Target, the pyrroloquinoline quinone biosynthesis protein PqqD from Acetobacter: MTEHTPSPAETEKALSGTAVTAPDNDLAGADASPKTPDAASFPESTVLKFRRGTRLQYDRVREQWFIQAPERAFFADPVAAEILQLVNGKRSLTALIDTLAAKFSAPRETIAQDVLRMTRDLADKQVLQAV

Starting binder, an antibody Fv: VH: QVQLQESGGGLVNLGGSMTLSCVASGFNFSNSWMSWVRQTPEKTLELVAAIHANGRFKYYPDTLKGRVTISRDNAKKTLYLQMSSLNFEDTALYYCARAILADDPIDYWGQGTTVTVSS VL: DIELTQSPPSLPVSLGDQVSISCRSSQSIEDEDGNNNLHWYLQKPGQSPKLVIYKVSNRASGVPDRFSGSGSGTDFTLKISRVAAEDLGLYFCSQDKESRLTFGSGTKLEIK

Modelled complex:
């Protein structure tokens, strides 16, 4: 399966713009933005979708997930990919968190914290939006 | 080309312990969901353990929980399995297996390493 | 755990035959998105399993179009329209709903 590979310029910007990963990379970068009012995590009832022109794609040559946006691309680590695969504009964050907690046999509280932090960060970066 | 090379099998005593290793090459090991799957002498396939690319999220079947540990060293591109309190039912061919994400199919299997439990 | 029962356990064939292998799960494997993560593997003698069909009906890379898969919920079928010598071996279905990977009981495809 041939994936859509961003152009060298788009890939370069994503690499320069710090392709952020959850929970260690993206969320840390987002937290370095002190002017953001203590943006509360989304309520778990929130339904998220990708912003227009934005999608998750897999680069089979690099074996890497990336987020394709209209003017740039971001690399996503495997944790971000697991979360973003479940974003469909219809599923609540409650359902998304429950699915991941079951998938990983992990404490729900840990999964919820990571998901809510990452989705807030990605919304701030214009990747996701609330429905 | 993807390669998965298991090692560490052999004859082990009843009640003993084992450590298996799997060295990976030809793919992005650090981004892959990895697992150990065993095939019994009756040819039955069973998941033994699985581990997320980040090395923190792990899964064990209930029947093996408590005596199995999966781990990985992404710098060495190596997957590990530690298993204790071995019994005759643990005699099997142990495969290292790769998937892209947890809910993707296994798309590469190693050659396996045989563990035989004897008294 | 979700149990997968394959039938038949052994399937003697002549080359060129059309065959079907059944895989039935103890409960629905359909997820919240309507997906069925049901996969088929072929293990040739002395070899490791190899992926043939993934997510019910998608052929893995290099798998000829004489292989097809179908089904949903609890009932799944692998079909081979013209059995070739390289198709002989042990077939397994698998499912991984919520990462709870289990394998079917196996079907041996062999020459009569």
């Amino acid at each position: 399966m041939t994936e859509h590979t961003p152009s060298p310029a788009e890939t370069e910007k994503a690499l320069s713009g710090t392709a952020v990963t959850a929970p260690d990379n993206d969320l840390a970068g987002a937290d370095a933005s002190p002017k953001t009012p203590d943006a509360a995590s989304f309520p778990e009832s929130t339904v998220l979708k990708f912003r227009r022109g934005t999608r998750l794609q897999y680069d089979r040559v690099r074996e890497q997930w990336f987020i394709q946006a209209p003017e740039r691309a971001f690399f996503a680590d495997p944790v971000a990919a697991e979360i973003l695969q479940l974003v469909n504009g219809k599923r609540s964050l409650t359902a998304l968190i429950d699915t991941l907690a079951a998938k990983f046999s992990a404490p729900r509280e840990t999964i919820a914290q990571d998901v809510l932090r990452m989705t807030r960060d990605l919304a701030d970066k214009q990747v996701l939006q609330a429905v | 080309q993807v390669q998965l090379q298991e090692s560490g099998g052999g004859l082990v005593n009843l009640g003993g312990s084992m450590t298996l290793s799997c060295v990976a090459s030809g793919f992005n090991f650090s981004n892959s969901w990895m697992s150990w799957v065993r095939q019994t002498p009756e040819k039955t396939l069973e998941l033994v353990a699985a581990i997320h690319a980040n090395g923190r999220f792990k899964y064990y079947p209930d029947t093996l929980k408590g005596r199995v540990t999966i781990s990985r060293d992404n710098a060495k591109k190596t997957l590990y399995l530690q298993m204790s309190s071995l019994n005759f039912e643990d005699t099997a061919l142990y495969y290292c297996a790769r998937a892209i994400l947890a809910d993707d199919p296994i798309d590469y299997w190693g050659q396996g390493t045989t563990v035989t439990v004897s008294s | 755990d979700i149990e997968l029962t394959q039938s038949p356990p052994s399937l003697p064939v002549s080359l060129g035959d059309q065959v079907s292998i059944s895989c039935r799960s103890s409960q629905s494997i359909e997820d919240e998105d309507g997906n069925n993560n049901l996969h088929w593997y072929l293990q040739k003698p002395g070899q490791s399993p190899k992926l043939v069909i993934y997510k019910v009906s998608n052929r893995a890379s290099g798998v000829p179009d004489r292989f097809s898969g179908s089904g949903s919920g609890t009932d799944f079928t692998l079909k081979i329209s013209r059995v070739a010598a390289e198709d002989l071996g042990l077939y397994f279905c698998s499912q991984d709903k919520e990462s709870r990977l289990t394998f079917g009981s196996g079907t041996k495809l062999e020459i009569k």

The site includes the target's helical Pro78, Val79, Glu82, Lys103 and Asp114, strand residues Tyr58, Glu63 and Trp65, and loop residues Arg91 and Phe104. Numbering is sequential along each chain, and residues without a heavy-chain or light-chain label are the target's. All structures and outcomes here are computed, not measured, and may not reflect real binding.

Heavy-chain Leu101 in CDR-H3 rests against the target's Trp65, Ala81 and Glu82, while light-chain Glu32 in CDR-L1 forms a salt bridge with Arg91. Do heavy-chain L101N and light-chain E32A favour binding or disfavour it?

Prediction: Neither, it seems. The asparagine trades packing for a hydrogen bond to Gln85, and the alanine only grazes Arg91. Losses and gains may cancel. The starting design remains the running best.

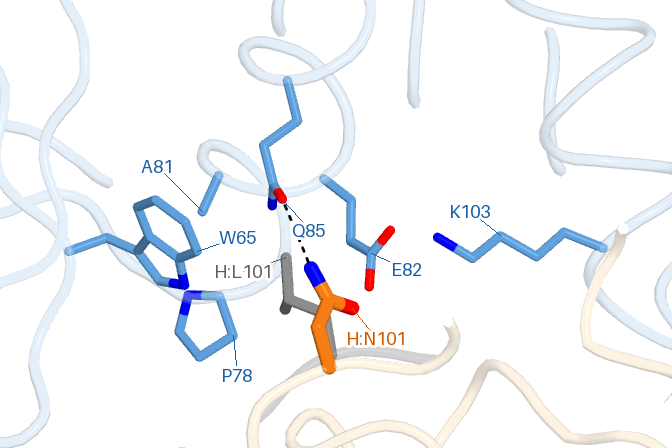
Heavy-chain L101N near the target's Trp65, Glu82 and Gln85, with the old side chain gray, the new one orange and target residues blue. Only one of the repeated predictions is pictured each time, with dashes for its possible hydrogen bonds; the text follows the consensus of the predictions, so the two can differ.

Does heavy-chain L101N alone, replacing that same leucine against Trp65, disrupt association with the target?

Prediction: Yes, association is disrupted, and the mutation is dropped. No reliable pose emerges. A polar amide probably suits this patch less than leucine does, and light-chain E32A may have compensated in the previous design.

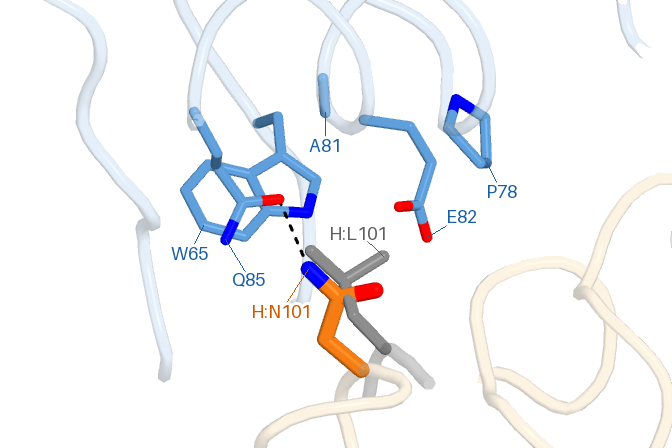
Heavy-chain L101N with the target's Trp65, Ala81 and Glu82.

Heavy-chain Arg98 in CDR-H3 pairs with the target's Glu63, and light-chain Arg100 in CDR-L3 hydrogen-bonds to Ser105. Would one expect a design with heavy-chain R98S and light-chain R100E to bind less well than the running best?

Prediction: No, comparable binding is anticipated. Neither replacement keeps a lasting contact, suggesting that both arginines are dispensable. The running best stands.

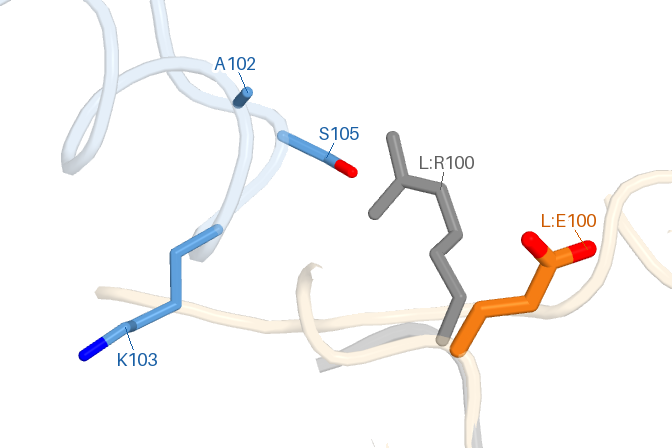
Light-chain R100E beside the target's Ala102, Lys103 and Ser105.

Heavy-chain Arg56 in CDR-H2 has no persistent target contact, whereas light-chain Glu32 pairs with Arg91. What do heavy-chain R56I and light-chain E32S do to binding?

Prediction: Nothing notable, and neither is kept. The isoleucine finds no partner, and the serine hydrogen-bonds to Arg91, which apparently needs no opposite charge at this position.

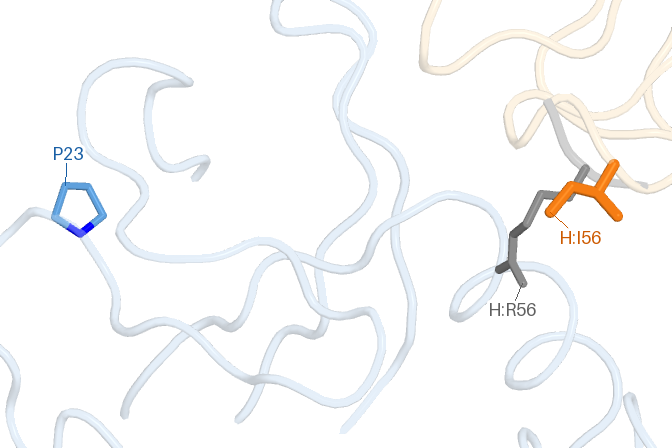
Heavy-chain R56I with the target's Pro23.

Heavy-chain Phe27 in CDR-H1 brushes the target's Glu63, and heavy-chain Phe57 in CDR-H2 lies against Phe104 and Ile111. Could you say whether heavy-chain F27Y and F57Y weaken or strengthen the binder's grip?

Prediction: Neither, the grip is essentially unchanged. Heavy-chain Tyr27 remains peripheral, while heavy-chain Tyr57 preserves the packing and adds a hydrogen bond to Asp114. That bond brings no evident gain in this pairing, so the running best stays.

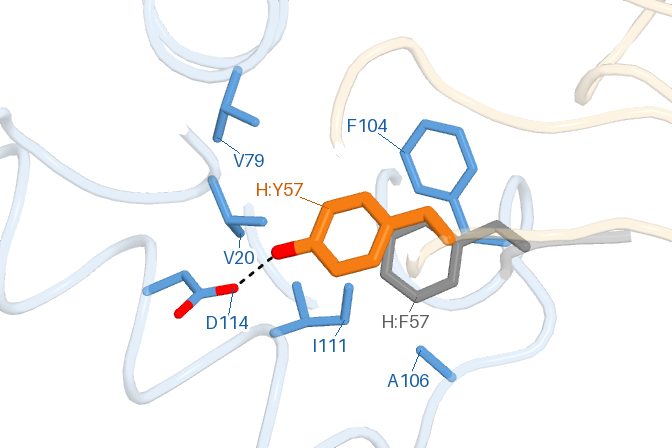
Heavy-chain F57Y among the target's Phe104, Ile111 and Asp114.

In CDR-H1, heavy-chain Ser30 makes no regular contact, while heavy-chain Asn31 touches the target's Pro78 and hydrogen-bonds to the Glu63 backbone. If heavy-chain S30E and N31I were made, would the binder lose grip?

Prediction: No, its grip stays about the same, and both are set aside. The glutamate engages nothing consistently. The isoleucine leans on Glu63 and Pro78, perhaps making up for the lost hydrogen bond.

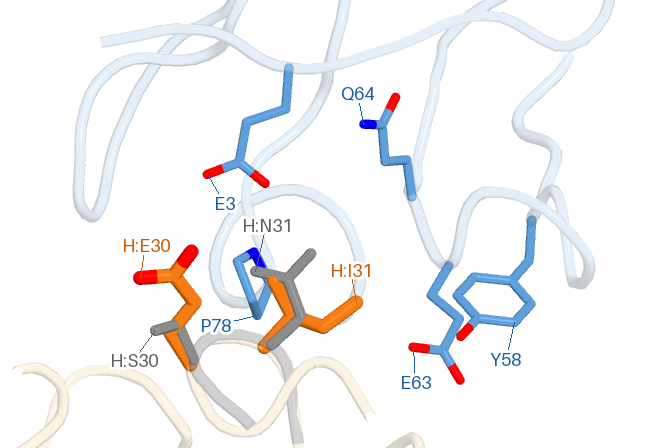
Heavy-chain N31I and S30E near the target's Glu63, Gln64 and Pro78.

Heavy-chain Phe57 still meets the target's Phe104 and Ile111, and light-chain Glu32 still pairs with Arg91. Do heavy-chain F57Y and light-chain E32I favour binding or disfavour it?

Prediction: They strongly favour it, and this design becomes the running best. The tyrosine packs against Phe104, Ala106 and Ile111 and hydrogen-bonds to Asp114, while the isoleucine lies against Arg91. The binder shifts, letting heavy-chain Lys58 form backbone hydrogen bonds with Ser105.

Arginine's long side chain offers a packing surface as well as a charge, which may suit isoleucine. Since heavy-chain F57Y gave no gain in its earlier pairing, the isoleucine or the combination probably matters, but neither mutation is tested alone.

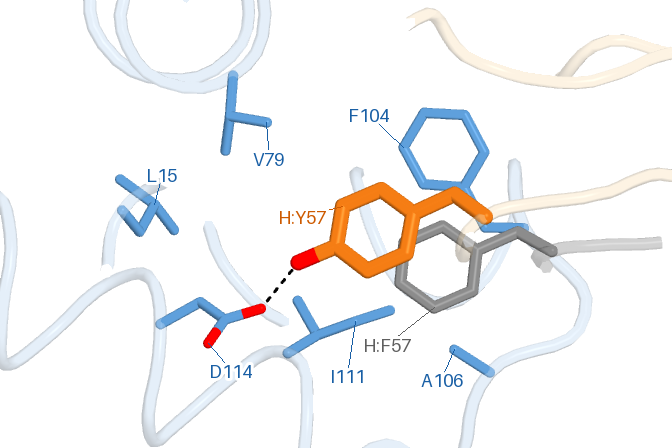
Heavy-chain F57Y with the target's Phe104, Ala106, Ile111 and Asp114.

In the running best, heavy-chain Asn28 in CDR-H1 skims the target's Glu63, and heavy-chain Asn31 rests on Pro78. Do heavy-chain N28F and N31R disrupt association?

Prediction: Yes, association is disrupted, and both are discarded. The phenylalanine contacts Arg62 and Glu63, and the arginine leaves Pro78 for Gln64 and the Arg62 backbone. The pose moves, and heavy-chain Ile100 loses Trp65. These larger side chains may gain peripheral contacts at the expense of central packing.

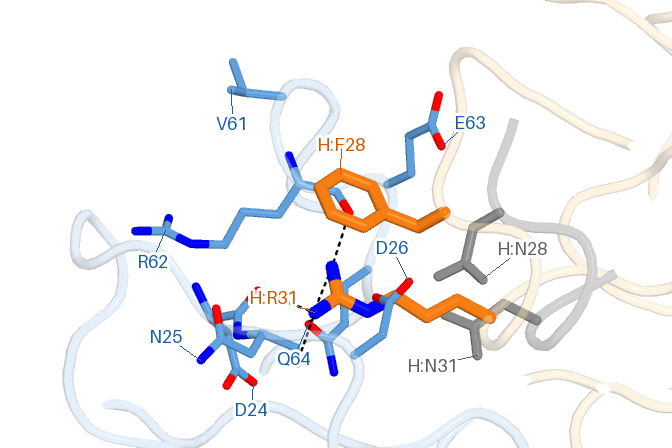
Heavy-chain N31R and N28F beside the target's Arg62, Glu63 and Gln64.

Heavy-chain Asp104 in CDR-H3 has no stable target contact. Light-chain Ser99 in CDR-L3 sits against the target's Lys103 and hydrogen-bonds to its backbone. Would one expect heavy-chain D104L with light-chain S99T to bind less well than the running best?

Prediction: Yes, much weaker binding is anticipated, so neither is kept. The threonine retains the hydrogen bond but not the packing, and the leucine stays unengaged. The binder repositions, losing the backbone-to-backbone bond between heavy-chain Lys58 and Ser105. Threonine's extra methyl may fit poorly, or the aspartate may have supported its loop.

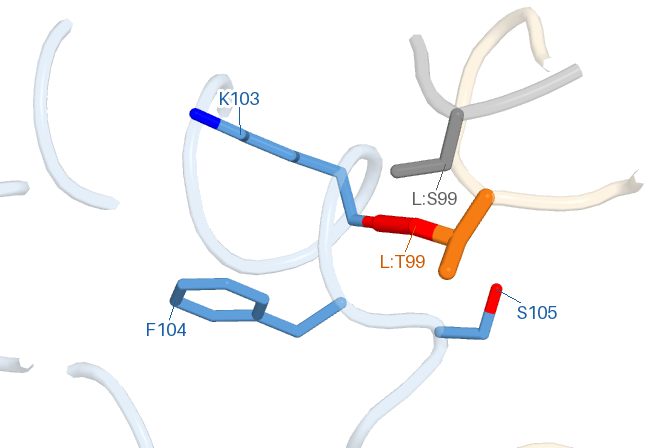
Light-chain S99T beside the target's Lys103, Phe104 and Ser105.

Heavy-chain Ala53 in CDR-H2 touches the target's Pro78, and heavy-chain Ile100 in CDR-H3 meets Tyr58 and Trp65. What do heavy-chain A53S and I100V do to binding?

Prediction: They strengthen it, and both join the running best. Each replacement keeps the same partners. Nearby, heavy-chain His52 gains packing with Phe104, and both it and the heavy-chain Ala102 backbone hydrogen-bond to Glu82. The loops may settle more snugly, though the credit cannot be divided between the mutations.

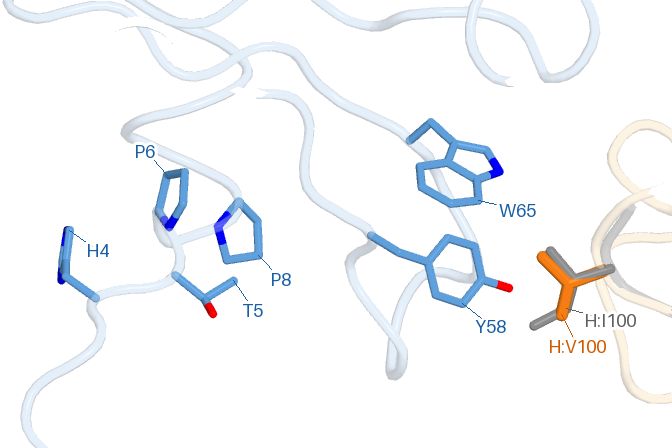
Heavy-chain I100V with the target's Tyr58 and Trp65.

Heavy-chain Phe27 only brushes the target's Glu63, while heavy-chain Tyr57 contacts Val79, Phe104 and Ile111 and hydrogen-bonds to Asp114. Could you say whether heavy-chain F27Y and Y57I weaken or strengthen the grip?

Prediction: They weaken it greatly, and the running best stands. No dependable pose is found. Because heavy-chain F27Y was tolerated earlier, the isoleucine is the likelier cause, as it lacks both the broad ring and the hydroxyl.

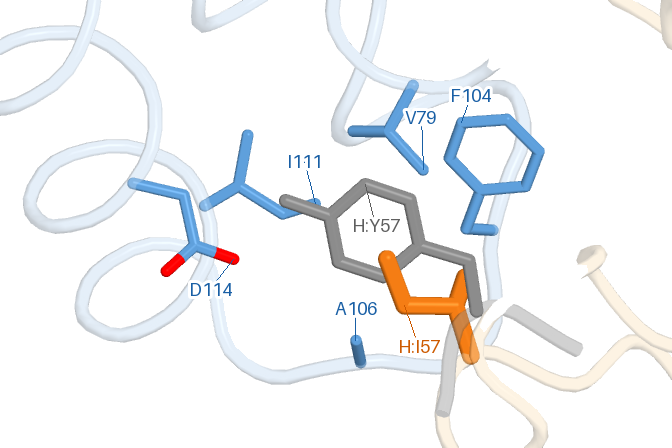
Heavy-chain Y57I, overlaid on the running best's pose, with the target's Val79, Phe104, Ile111 and Asp114.

Heavy-chain Trp33 in CDR-H1 presses against the target's Phe104. If heavy-chain W33Y were made, would the binder lose grip?

Prediction: No, its grip would tighten, and this design becomes the running best. The tyrosine hardly reaches Phe104, so the contacts do not explain the gain. A smaller ring may relieve crowding.

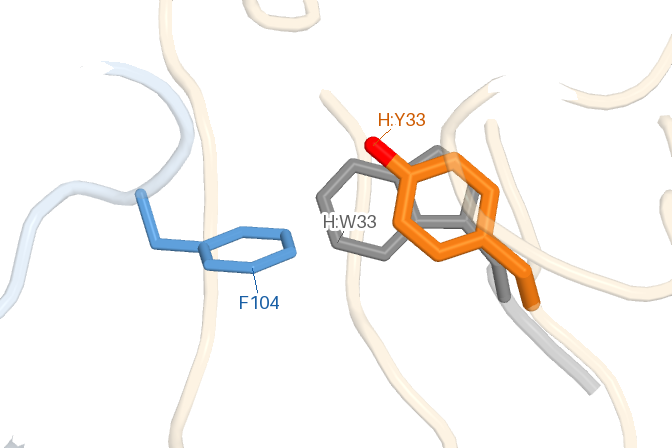
Heavy-chain W33Y beside the target's Phe104.

Heavy-chain Arg98 forms its salt bridge with the target's Glu63, and light-chain Ser61 in CDR-L2 has no lasting contact. Do heavy-chain R98Y and light-chain S61H favour binding or disfavour it?

Prediction: Neither, it seems, and they are not carried forward. The tyrosine just grazes the target's Tyr58, and the histidine finds no partner. Once again, this salt bridge appears to contribute little.

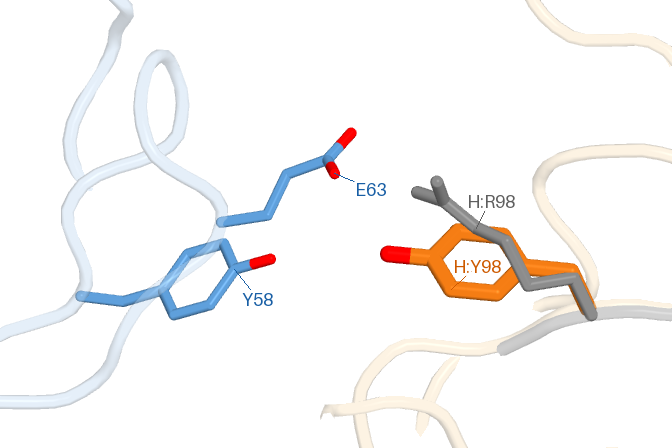
Heavy-chain R98Y near the target's Tyr58 and Glu63.

Heavy-chain Tyr33 lightly touches the target's Phe104, and light-chain Glu98 in CDR-L3 rests on the target's Ala102. Do heavy-chain Y33F and light-chain E98D disrupt association?

Prediction: No, association is unaffected, and the running best stays. The phenylalanine remains at the fringe of Phe104, and the shorter aspartate only skims Ala102 and Lys103. Neither the tyrosine hydroxyl nor the glutamate's reach seems essential.

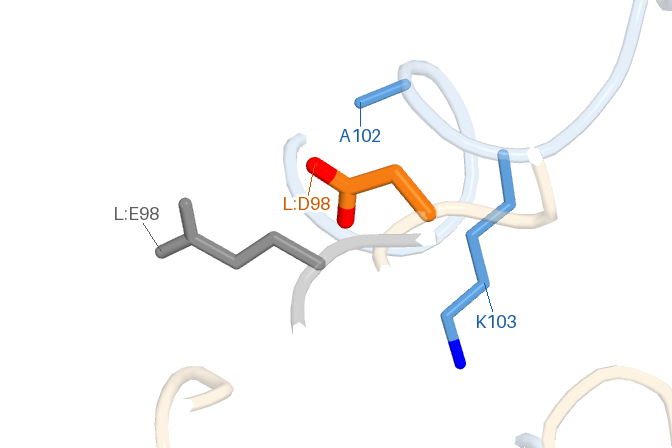
Light-chain E98D beside the target's Ala102 and Lys103.

The best design overall carries heavy-chain W33Y, A53S, F57Y and I100V with light-chain E32I. It has a confidently modelled interface and is predicted to bind far better than the start.

Its sequence: VH: QVQLQESGGGLVNLGGSMTLSCVASGFNFSNSYMSWVRQTPEKTLELVAAIHSNGRYKYYPDTLKGRVTISRDNAKKTLYLQMSSLNFEDTALYYCARAVLADDPIDYWGQGTTVTVSS VL: DIELTQSPPSLPVSLGDQVSISCRSSQSIEDIDGNNNLHWYLQKPGQSPKLVIYKVSNRASGVPDRFSGSGSGTDFTLKISRVAAEDLGLYFCSQDKESRLTFGSGTKLEIK

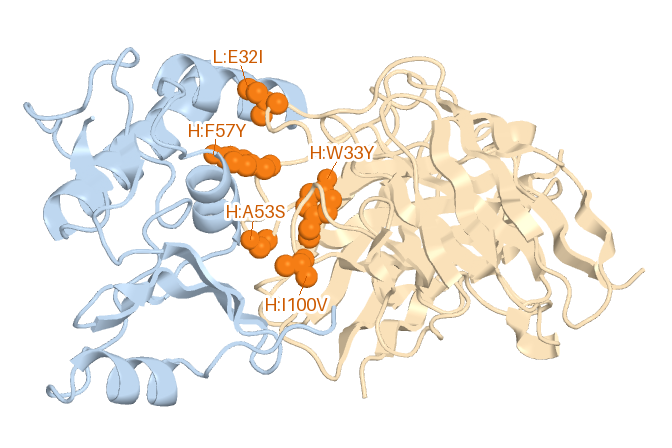
The final complex, with the target pale blue, the binder pale orange and side chains that differ from the start as orange spheres.

For this target, the predictions favour nonpolar packing bordered by hydrogen bonds. Heavy-chain position 57 appears to need an aromatic ring against Val79, Phe104 and Ile111, with tyrosine also reaching Asp114. Heavy-chain Val100 and Leu101 suit the patch around Trp65, and heavy-chain His52 links Pro78, Val79, Glu82 and Phe104. Small side chains fit at heavy-chain 53 and light-chain 99, and a single ring is preferred to tryptophan at heavy-chain 33. Light-chain Ile32 against Arg91 is favoured alongside heavy-chain Tyr57, while the salt bridge from heavy-chain Arg98 seems optional.

The predictions argue against asparagine on its own at heavy-chain 101, isoleucine at heavy-chain 57, enlarging heavy-chain 28 and 31 together, and pairing heavy-chain D104L with light-chain S99T.